# A minibinder for a RING-CH-type domain-containing protein

Target, from a Candidatus Rokubacteria bacterium: MDAELIRAKIRHKLRTGDLPDRHLLVLAIGPGTGKRCNACDREIYPSDVQCQCDLAVGGGVWFHKTCFALWKRVLRG

Starting binder, 68 residues: SPSRTLTIRVTPTIDENGNLWYILPFTEEEEEEGEEEEDEEEFERKLDKLVEIAVELIEKHIAKKAAQ

A model of the two together, with the target as the first chain:
């Protein structure tokens, strides 16, 4: 999936509140567990690196490593 | 100033399936008032670097398991 398309999805989800707009309490980096990436909406396979973010209010979000990097860049401006 | 402290602890762990994880339990909240701008940039730079290292190590571990 094109990085520009993923950035557009992230911006939309930040506007609707479907992605967090602040730093997390816990970040877990490991192999994919079959979770769906909250940025691109595609599965995170065991052959992928997963970035899992736990939030202060509970709940979590899951990212591919590249989607995580894009999310952080969008938050910076 | 030594009174400014931002800490990111990295904890390696192995799950029940033998998969390697790096856990970074941290907070955005700081003990020192009035210097948040500089701390925020330094914190983000530290976080980015630690994430990059952790991702690389996880990629190597994934590739190693796949080669078995």
């Amino acid at each position: 999936m094109d990085a520009e398309l993923i950035r557009a999805k992230i911006r939309h989800k930040l506007r609707t509140g479907d992605l967090p707009d602040r730093h997390l309490l816990v970040l877990a980096i490991g192999p994919g567990t079959g979770k769906r990436c909250n940025a691109c909406d595609r599965e995170i396979y065991p052959s992928d690196v997963q970035c899992q973010c736990d939030l202060a209010v509970g709940g979590g979000v899951w990212f591919h490593k590249t989607c995580f990097a894009l999310w952080k860049r969008v938050l910076r401006g | 100033s030594p009174s400014r402290t931002l800490t990111i602890r990295v904890t390696p762990t192995i799950d029940e399936n033998g998969n390697l994880w790096y856990i970074l339990p941290f907070t955005e909240e700081e003990e020192e008032e009035g210097e948040e701008e500089e701390d925020e940039e330094e914190f983000e730079r530290k976080l980015d670097k630690l994430v990059e290292i952790a991702v690389e190590l996880i990629e190597k571990h994934i590739a190693k398991k796949a080669a078995q």

The binder's second strand and the following loop form backbone hydrogen bonds with target Leu25, Leu27 and Ile29, while binder Trp21 lies across target Ala28 to Pro31 and Thr33. On the binder's helix, Val51, Val55 and Ile58 gather around target Ile29. Binder Glu44, Asp48 and Glu59 form salt bridges in a basic region comprising target Lys65, Lys72 and Arg76.

All structures and changes in binding here are predicted, not measured. Each mutant is made from and compared with the parent, the best binder so far.

## Mutant 1

Would p.Tyr22Phe/p.Leu24Glu make a stronger or weaker binder?

Prediction: Weaker, it seems. Both positions keep their backbone hydrogen bonds, but glutamate gives up leucine's contact with target Ile29. A charge probably suits this nonpolar surface poorly.

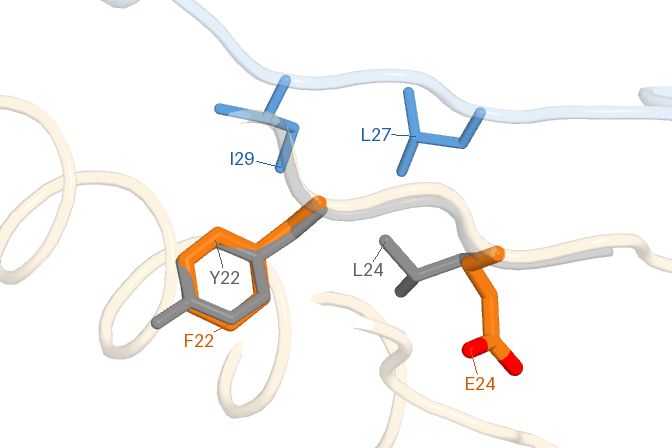
p.Leu24Glu/p.Tyr22Phe by target Leu27 and Ile29, with old side chains gray, new ones orange and target residues blue. Throughout, dashed lines are the polar contacts of just the one model drawn; the discussion ignores those that don't recur across predictions.

## Mutant 2

Would p.Glu44Asn/p.Val51Thr/p.Ile58Glu disrupt binding?

Prediction: Yes, severely. No reliable complex emerges. Two hydrophobic side chains that cover target Ile29 in the parent turn polar, and an acidic partner of target Lys72 becomes neutral. Any of these could contribute.

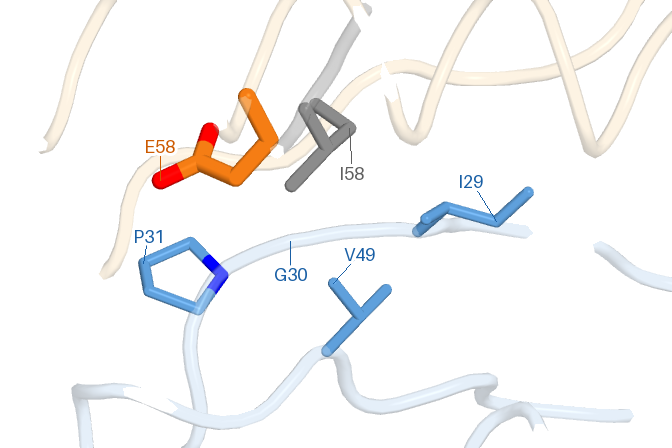
p.Ile58Glu by target Ile29, Gly30 and Val49.

## Mutant 3

Imagine the parent carrying p.Leu20Glu/p.Phe26Tyr/p.Ala54Pro. How would its affinity compare?

Prediction: Much lower. The binder cannot be placed with confidence, so its new contacts are unknown. Proline may distort the helix facing target Ile29, though it is not tested alone.

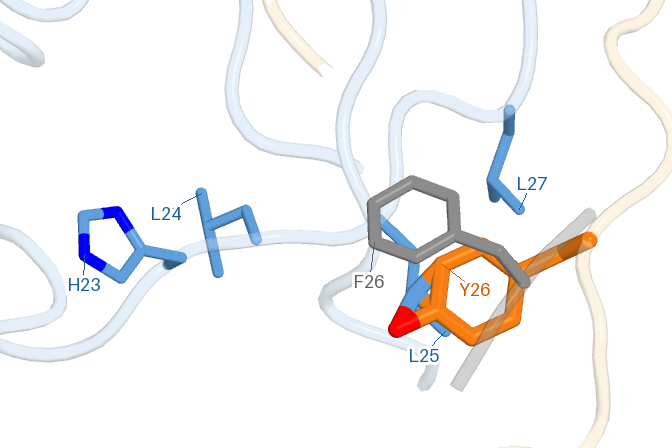
p.Phe26Tyr by target His23, Leu24 and Leu25.

## Mutant 4

Does p.Leu20Phe/p.Glu44Asp/p.Glu59Gln make the binder less sticky?

Prediction: Yes, far less. The shorter binder Asp44 loses the hydrogen bond to target His23, although it pairs with target Lys72 and Arg76. Neutral binder Gln59 loses the salt bridge to target Lys65, and binder Phe20 remains peripheral. These changes do not clearly explain so large a drop.

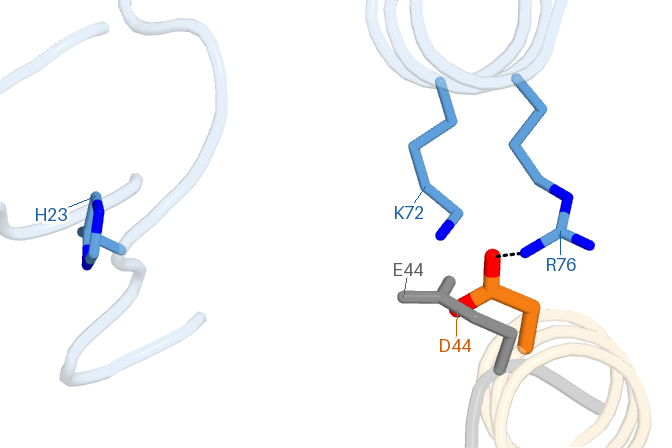
p.Glu44Asp by target His23, Lys72 and Arg76.

## Mutant 5

Is p.Ala54Val/p.Glu59Tyr a stronger or weaker candidate?

Prediction: Neither; it seems equivalent, and the parent stays. Valine rests against target Ile29, which alanine only grazes. Tyrosine keeps contact with target Val49 but cannot form the salt bridge to target Lys65. Gains and losses may cancel.

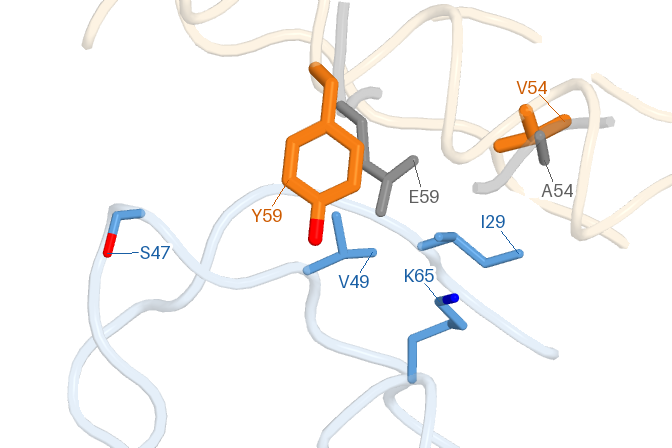
p.Glu59Tyr/p.Ala54Val by target Ile29, Val49 and Lys65.

## Mutant 6

Would p.Phe26His/p.Ala54Gly impair binding?

Prediction: Yes, greatly. Histidine touches target Leu25 but loses the backbone hydrogen bond there, along with phenylalanine's packing against target His23 and Leu24. Flexible glycine may also destabilize the binder's helix.

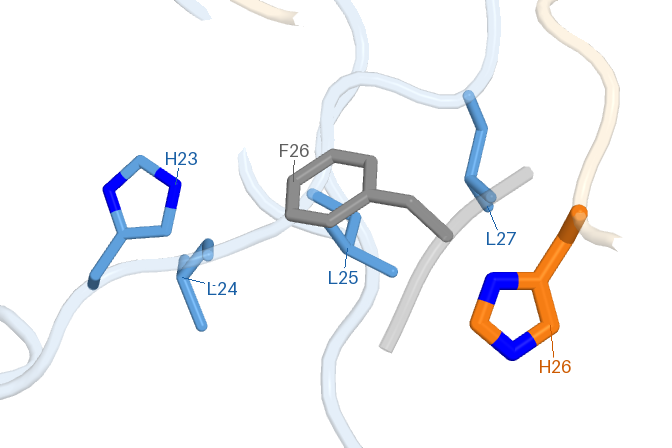
p.Phe26His by target His23, Leu24 and Leu25.

## Mutant 7

Suppose the only change is p.Glu28Gln/p.Val51Leu/p.Glu59Tyr. What happens to affinity?

Prediction: It falls sharply. Binder Leu51 adds contact with target Lys65, but the salt bridge to that lysine disappears, as does binder Phe26's backbone bond to target Leu25. Binder Gln28 makes no steady contact and Tyr59 is tolerated in mutant 5, so suspicion falls on leucine's extra bulk.

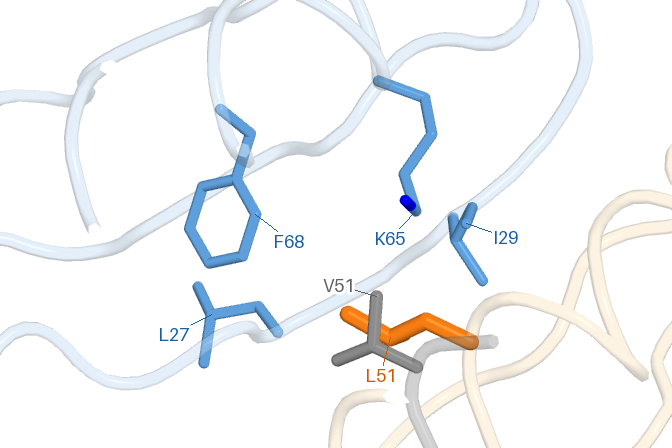
p.Val51Leu by target Ile29, Lys65 and Phe68.

## Mutant 8

With p.Trp21Ser/p.Glu28Gln/p.Val51Tyr, does the binder become less sticky?

Prediction: Yes, much less. Serine only skims the surface that tryptophan covers. Tyrosine reaches target Val26 and Cys51, but the binder shifts and loses its backbone bond to target Leu25. Both lost coverage and crowding are plausible causes.

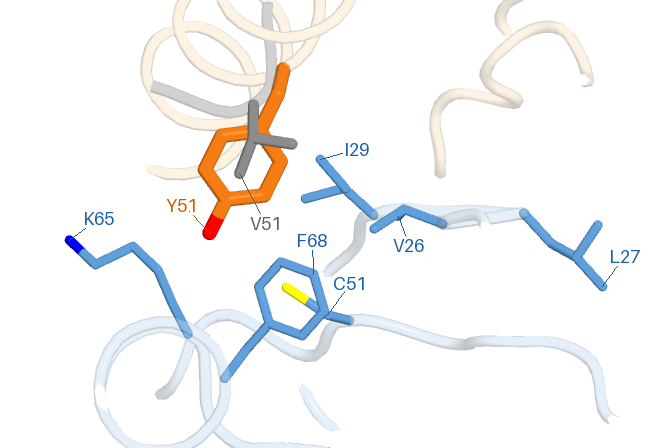
p.Val51Tyr by target Val26, Ile29, Cys51 and Phe68.

## Mutant 9

Would p.Leu20Phe/p.Leu24Arg/p.Ala54Gln strengthen or weaken binding?

Prediction: Weaken it greatly, it seems. Phenylalanine and glutamine gain contact with target Ile29, but arginine leaves it for target Val26 and loses the backbone bond to target Leu27. The binder moves and its Trp21 loses much of its footing, suggesting disturbed strand pairing.

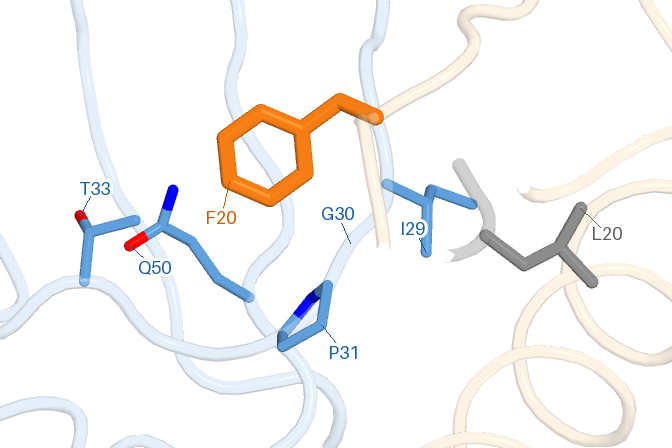
p.Leu20Phe by target Ile29, Gly30 and Pro31, with the parent overlaid on the new pose.

## Mutant 10

Would p.Asn19Val/p.Ile58Tyr/p.Ile62Leu disrupt binding?

Prediction: Yes, badly. Valine keeps contact with target Pro31, but tyrosine trades target Ile29 for Pro31, and leucine lets go of target Pro31 and Ser47. Binder Val51 and Glu59 also lose packing, so the large ring may keep the helix from settling.

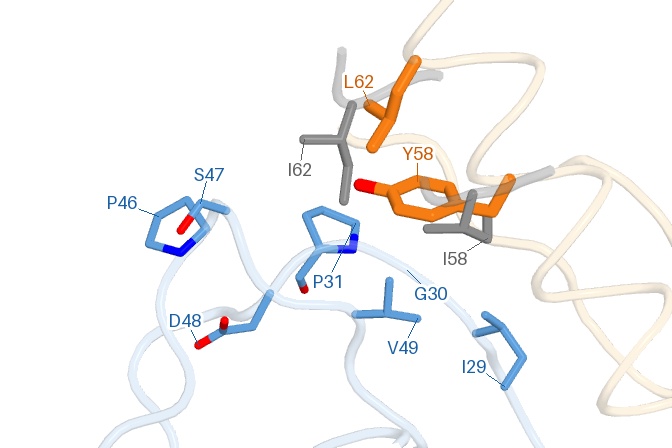
p.Ile58Tyr/p.Ile62Leu by target Ile29, Pro31, Ser47 and Val49.

## Mutant 11

Picture the parent with p.Phe26Asp/p.Val55Tyr/p.Glu59Trp. How does affinity compare?

Prediction: It is far lower, with no dependable binding geometry. Aspartate removes a ring that lies against target His23 and Leu24, while two new aromatics may crowd target Val49 and Lys65.

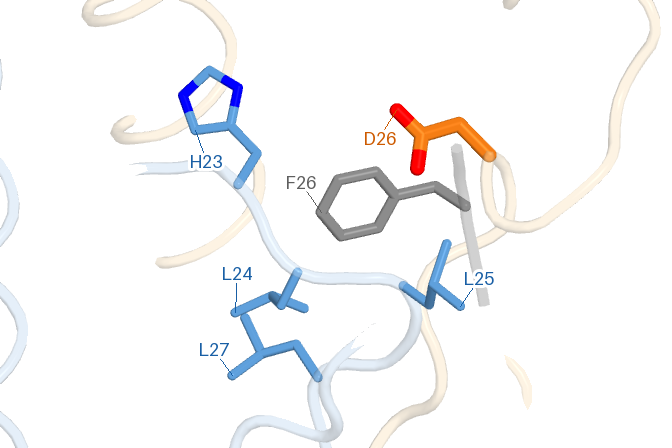
p.Phe26Asp by target His23, Leu24 and Leu25, with the mutant overlaid on the parent's pose.

## Mutant 12

Is the binder less sticky with p.Trp21Leu/p.Glu59Gly?

Prediction: Yes, by a wide margin. Leucine merely brushes target Ile29 and Gly30, and glycine has no side chain for target Val49 or Lys65. The binder shifts, and a new salt bridge from its Glu52 to target Arg76 apparently cannot compensate.

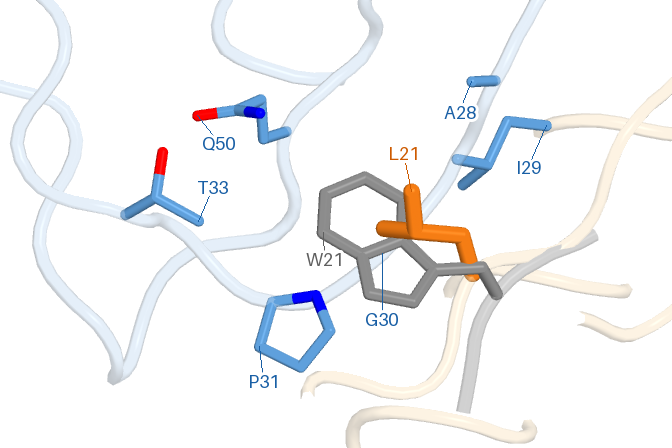
p.Trp21Leu by target Ala28 to Pro31 and Thr33.

## Mutant 13

Would p.Leu24Ala/p.Ile58Leu be a stronger or weaker candidate?

Prediction: Much weaker, it seems. Alanine keeps the backbone bond to target Leu27 but no longer reaches target Ile29. Leucine meets the same residues as isoleucine, yet nearby binder Glu59 and Ile62 lose some packing, perhaps reflecting its different branching.

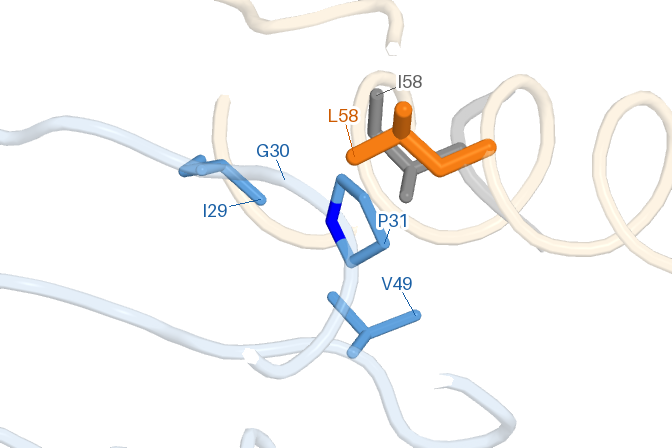
p.Ile58Leu by target Ile29, Gly30 and Val49.

## Mutant 14

Would p.Leu24Phe/p.Phe26Leu disrupt binding?

Prediction: No, it enhances binding, and this mutant becomes the parent. Binder Phe24 keeps contact with target Ile29 and adds packing against target Leu27. Binder Leu26 gives up target His23 but retains target Leu24. Both backbone bonds survive. Fuller hydrophobic coverage may explain the gain, though neither mutation is tested alone.

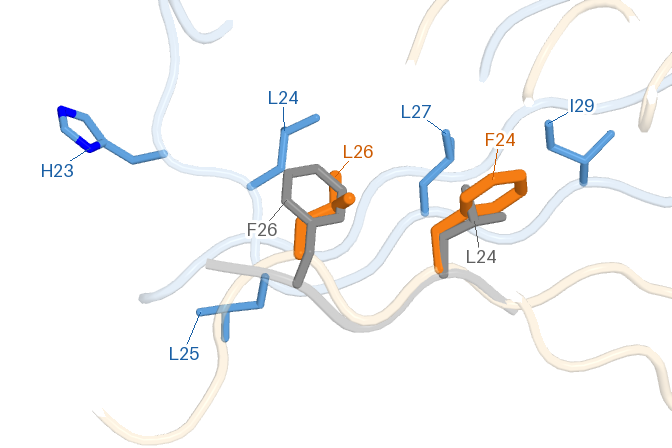
p.Phe26Leu/p.Leu24Phe by target His23, Leu24, Leu27 and Ile29.

## Mutant 15

Imagine adding p.Phe24Trp/p.Pro25Phe/p.Ile58Leu to this parent. How would affinity compare?

Prediction: Much lower. Tryptophan adds contact with target Val26, phenylalanine finds no steady partner, and leucine keeps isoleucine's contacts. However, binder Leu26 loses its packing and its backbone bond to target Leu25. The larger ring or the missing proline may reshape the strand's end.

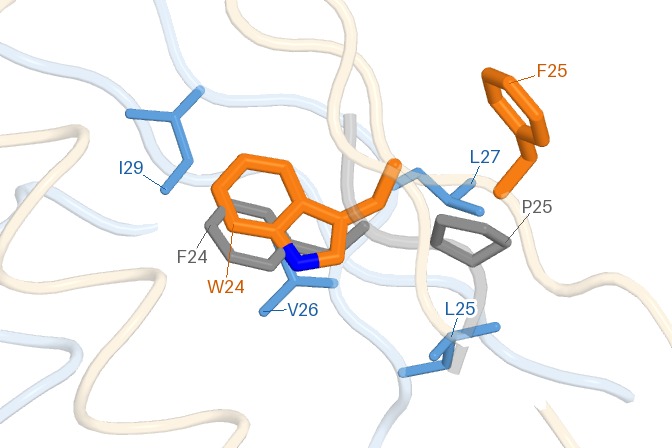
p.Phe24Trp/p.Pro25Phe by target Leu25, Val26, Leu27 and Ile29.

## Mutant 16

Does p.Glu44His/p.Ala54Trp leave the binder less sticky?

Prediction: Yes, far less. Histidine exchanges a salt bridge with target Lys72 for contact with target His23. Tryptophan reaches target Ile29, but binder Leu26 again loses its packing and backbone bond, possibly because the added bulk displaces the strand.

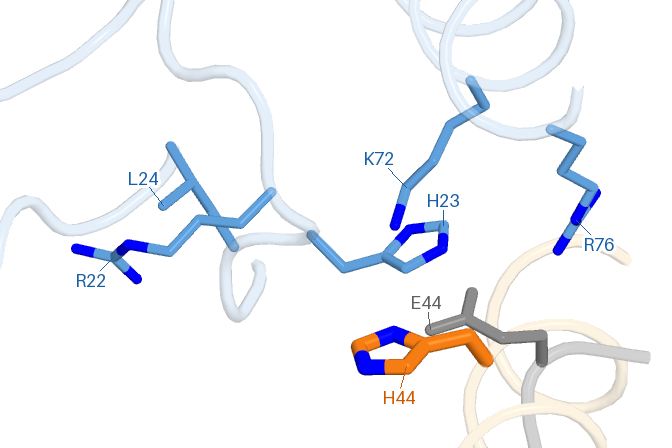
p.Glu44His by target His23, Lys72 and Arg76.

## Mutant 17

Would p.Glu38Val/p.Glu40Trp/p.Ile58Val make a stronger or weaker binder?

Prediction: Stronger, it seems, and all three mutations are kept. Binder Val58, smaller than isoleucine but still beta-branched, retains target Ile29, Gly30 and Val49. Binder positions 38 and 40 make no lasting target contact before or after, so the contacts leave the gain unexplained.

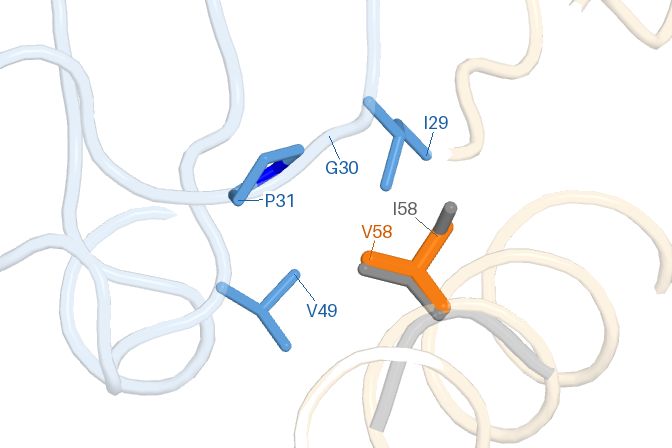
p.Ile58Val by target Ile29, Gly30 and Val49.

## What this target wants

The best design carries p.Leu24Phe/p.Phe26Leu/p.Glu38Val/p.Glu40Trp/p.Ile58Val. It has a confidently modelled interface and is predicted to bind better than the start.

Final binder: SPSRTLTIRVTPTIDENGNLWYIFPLTEEEEEEGEEEVDWEEFERKLDKLVEIAVELVEKHIAKKAAQ

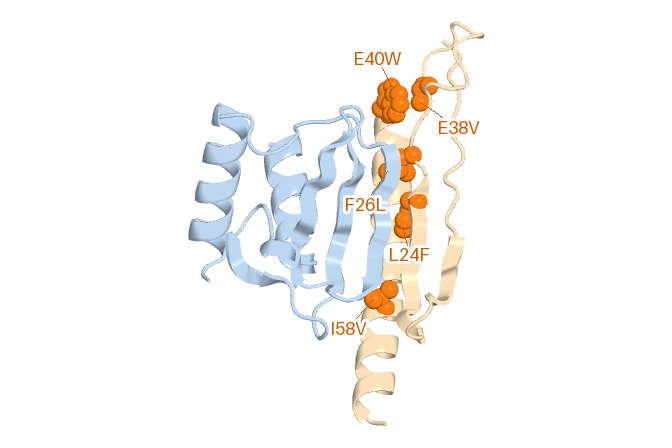
The final complex, with the target pale blue, the binder pale orange and side chains that differ from the start as orange spheres.

The predictions favor a binder whose backbone pairs with target Leu25, Leu27 and Ile29, with hydrophobic side chains covering that stretch. On the binder, this means a broad tryptophan at 21, and phenylalanine at 24 together with leucine at 26. Along the binder's helix, they favor compact valines at 51, 55 and 58 around target Ile29, and isoleucine at 62 against target Pro31. The best design also keeps acids at 44 and 48 for target Lys72 and Arg76, and at 59 for target Lys65, although that last salt bridge appears replaceable in one combination.

The predictions disfavor shrinking binder Trp21, placing charged or tiny residues at 24, and introducing polar ones at 26. They also disfavor bulky rings at binder 51, 54, 55 or 58, leucine at 51 or 58, and proline or glycine at 54. Every mutant combines several mutations, so these preferences for individual positions remain inferences.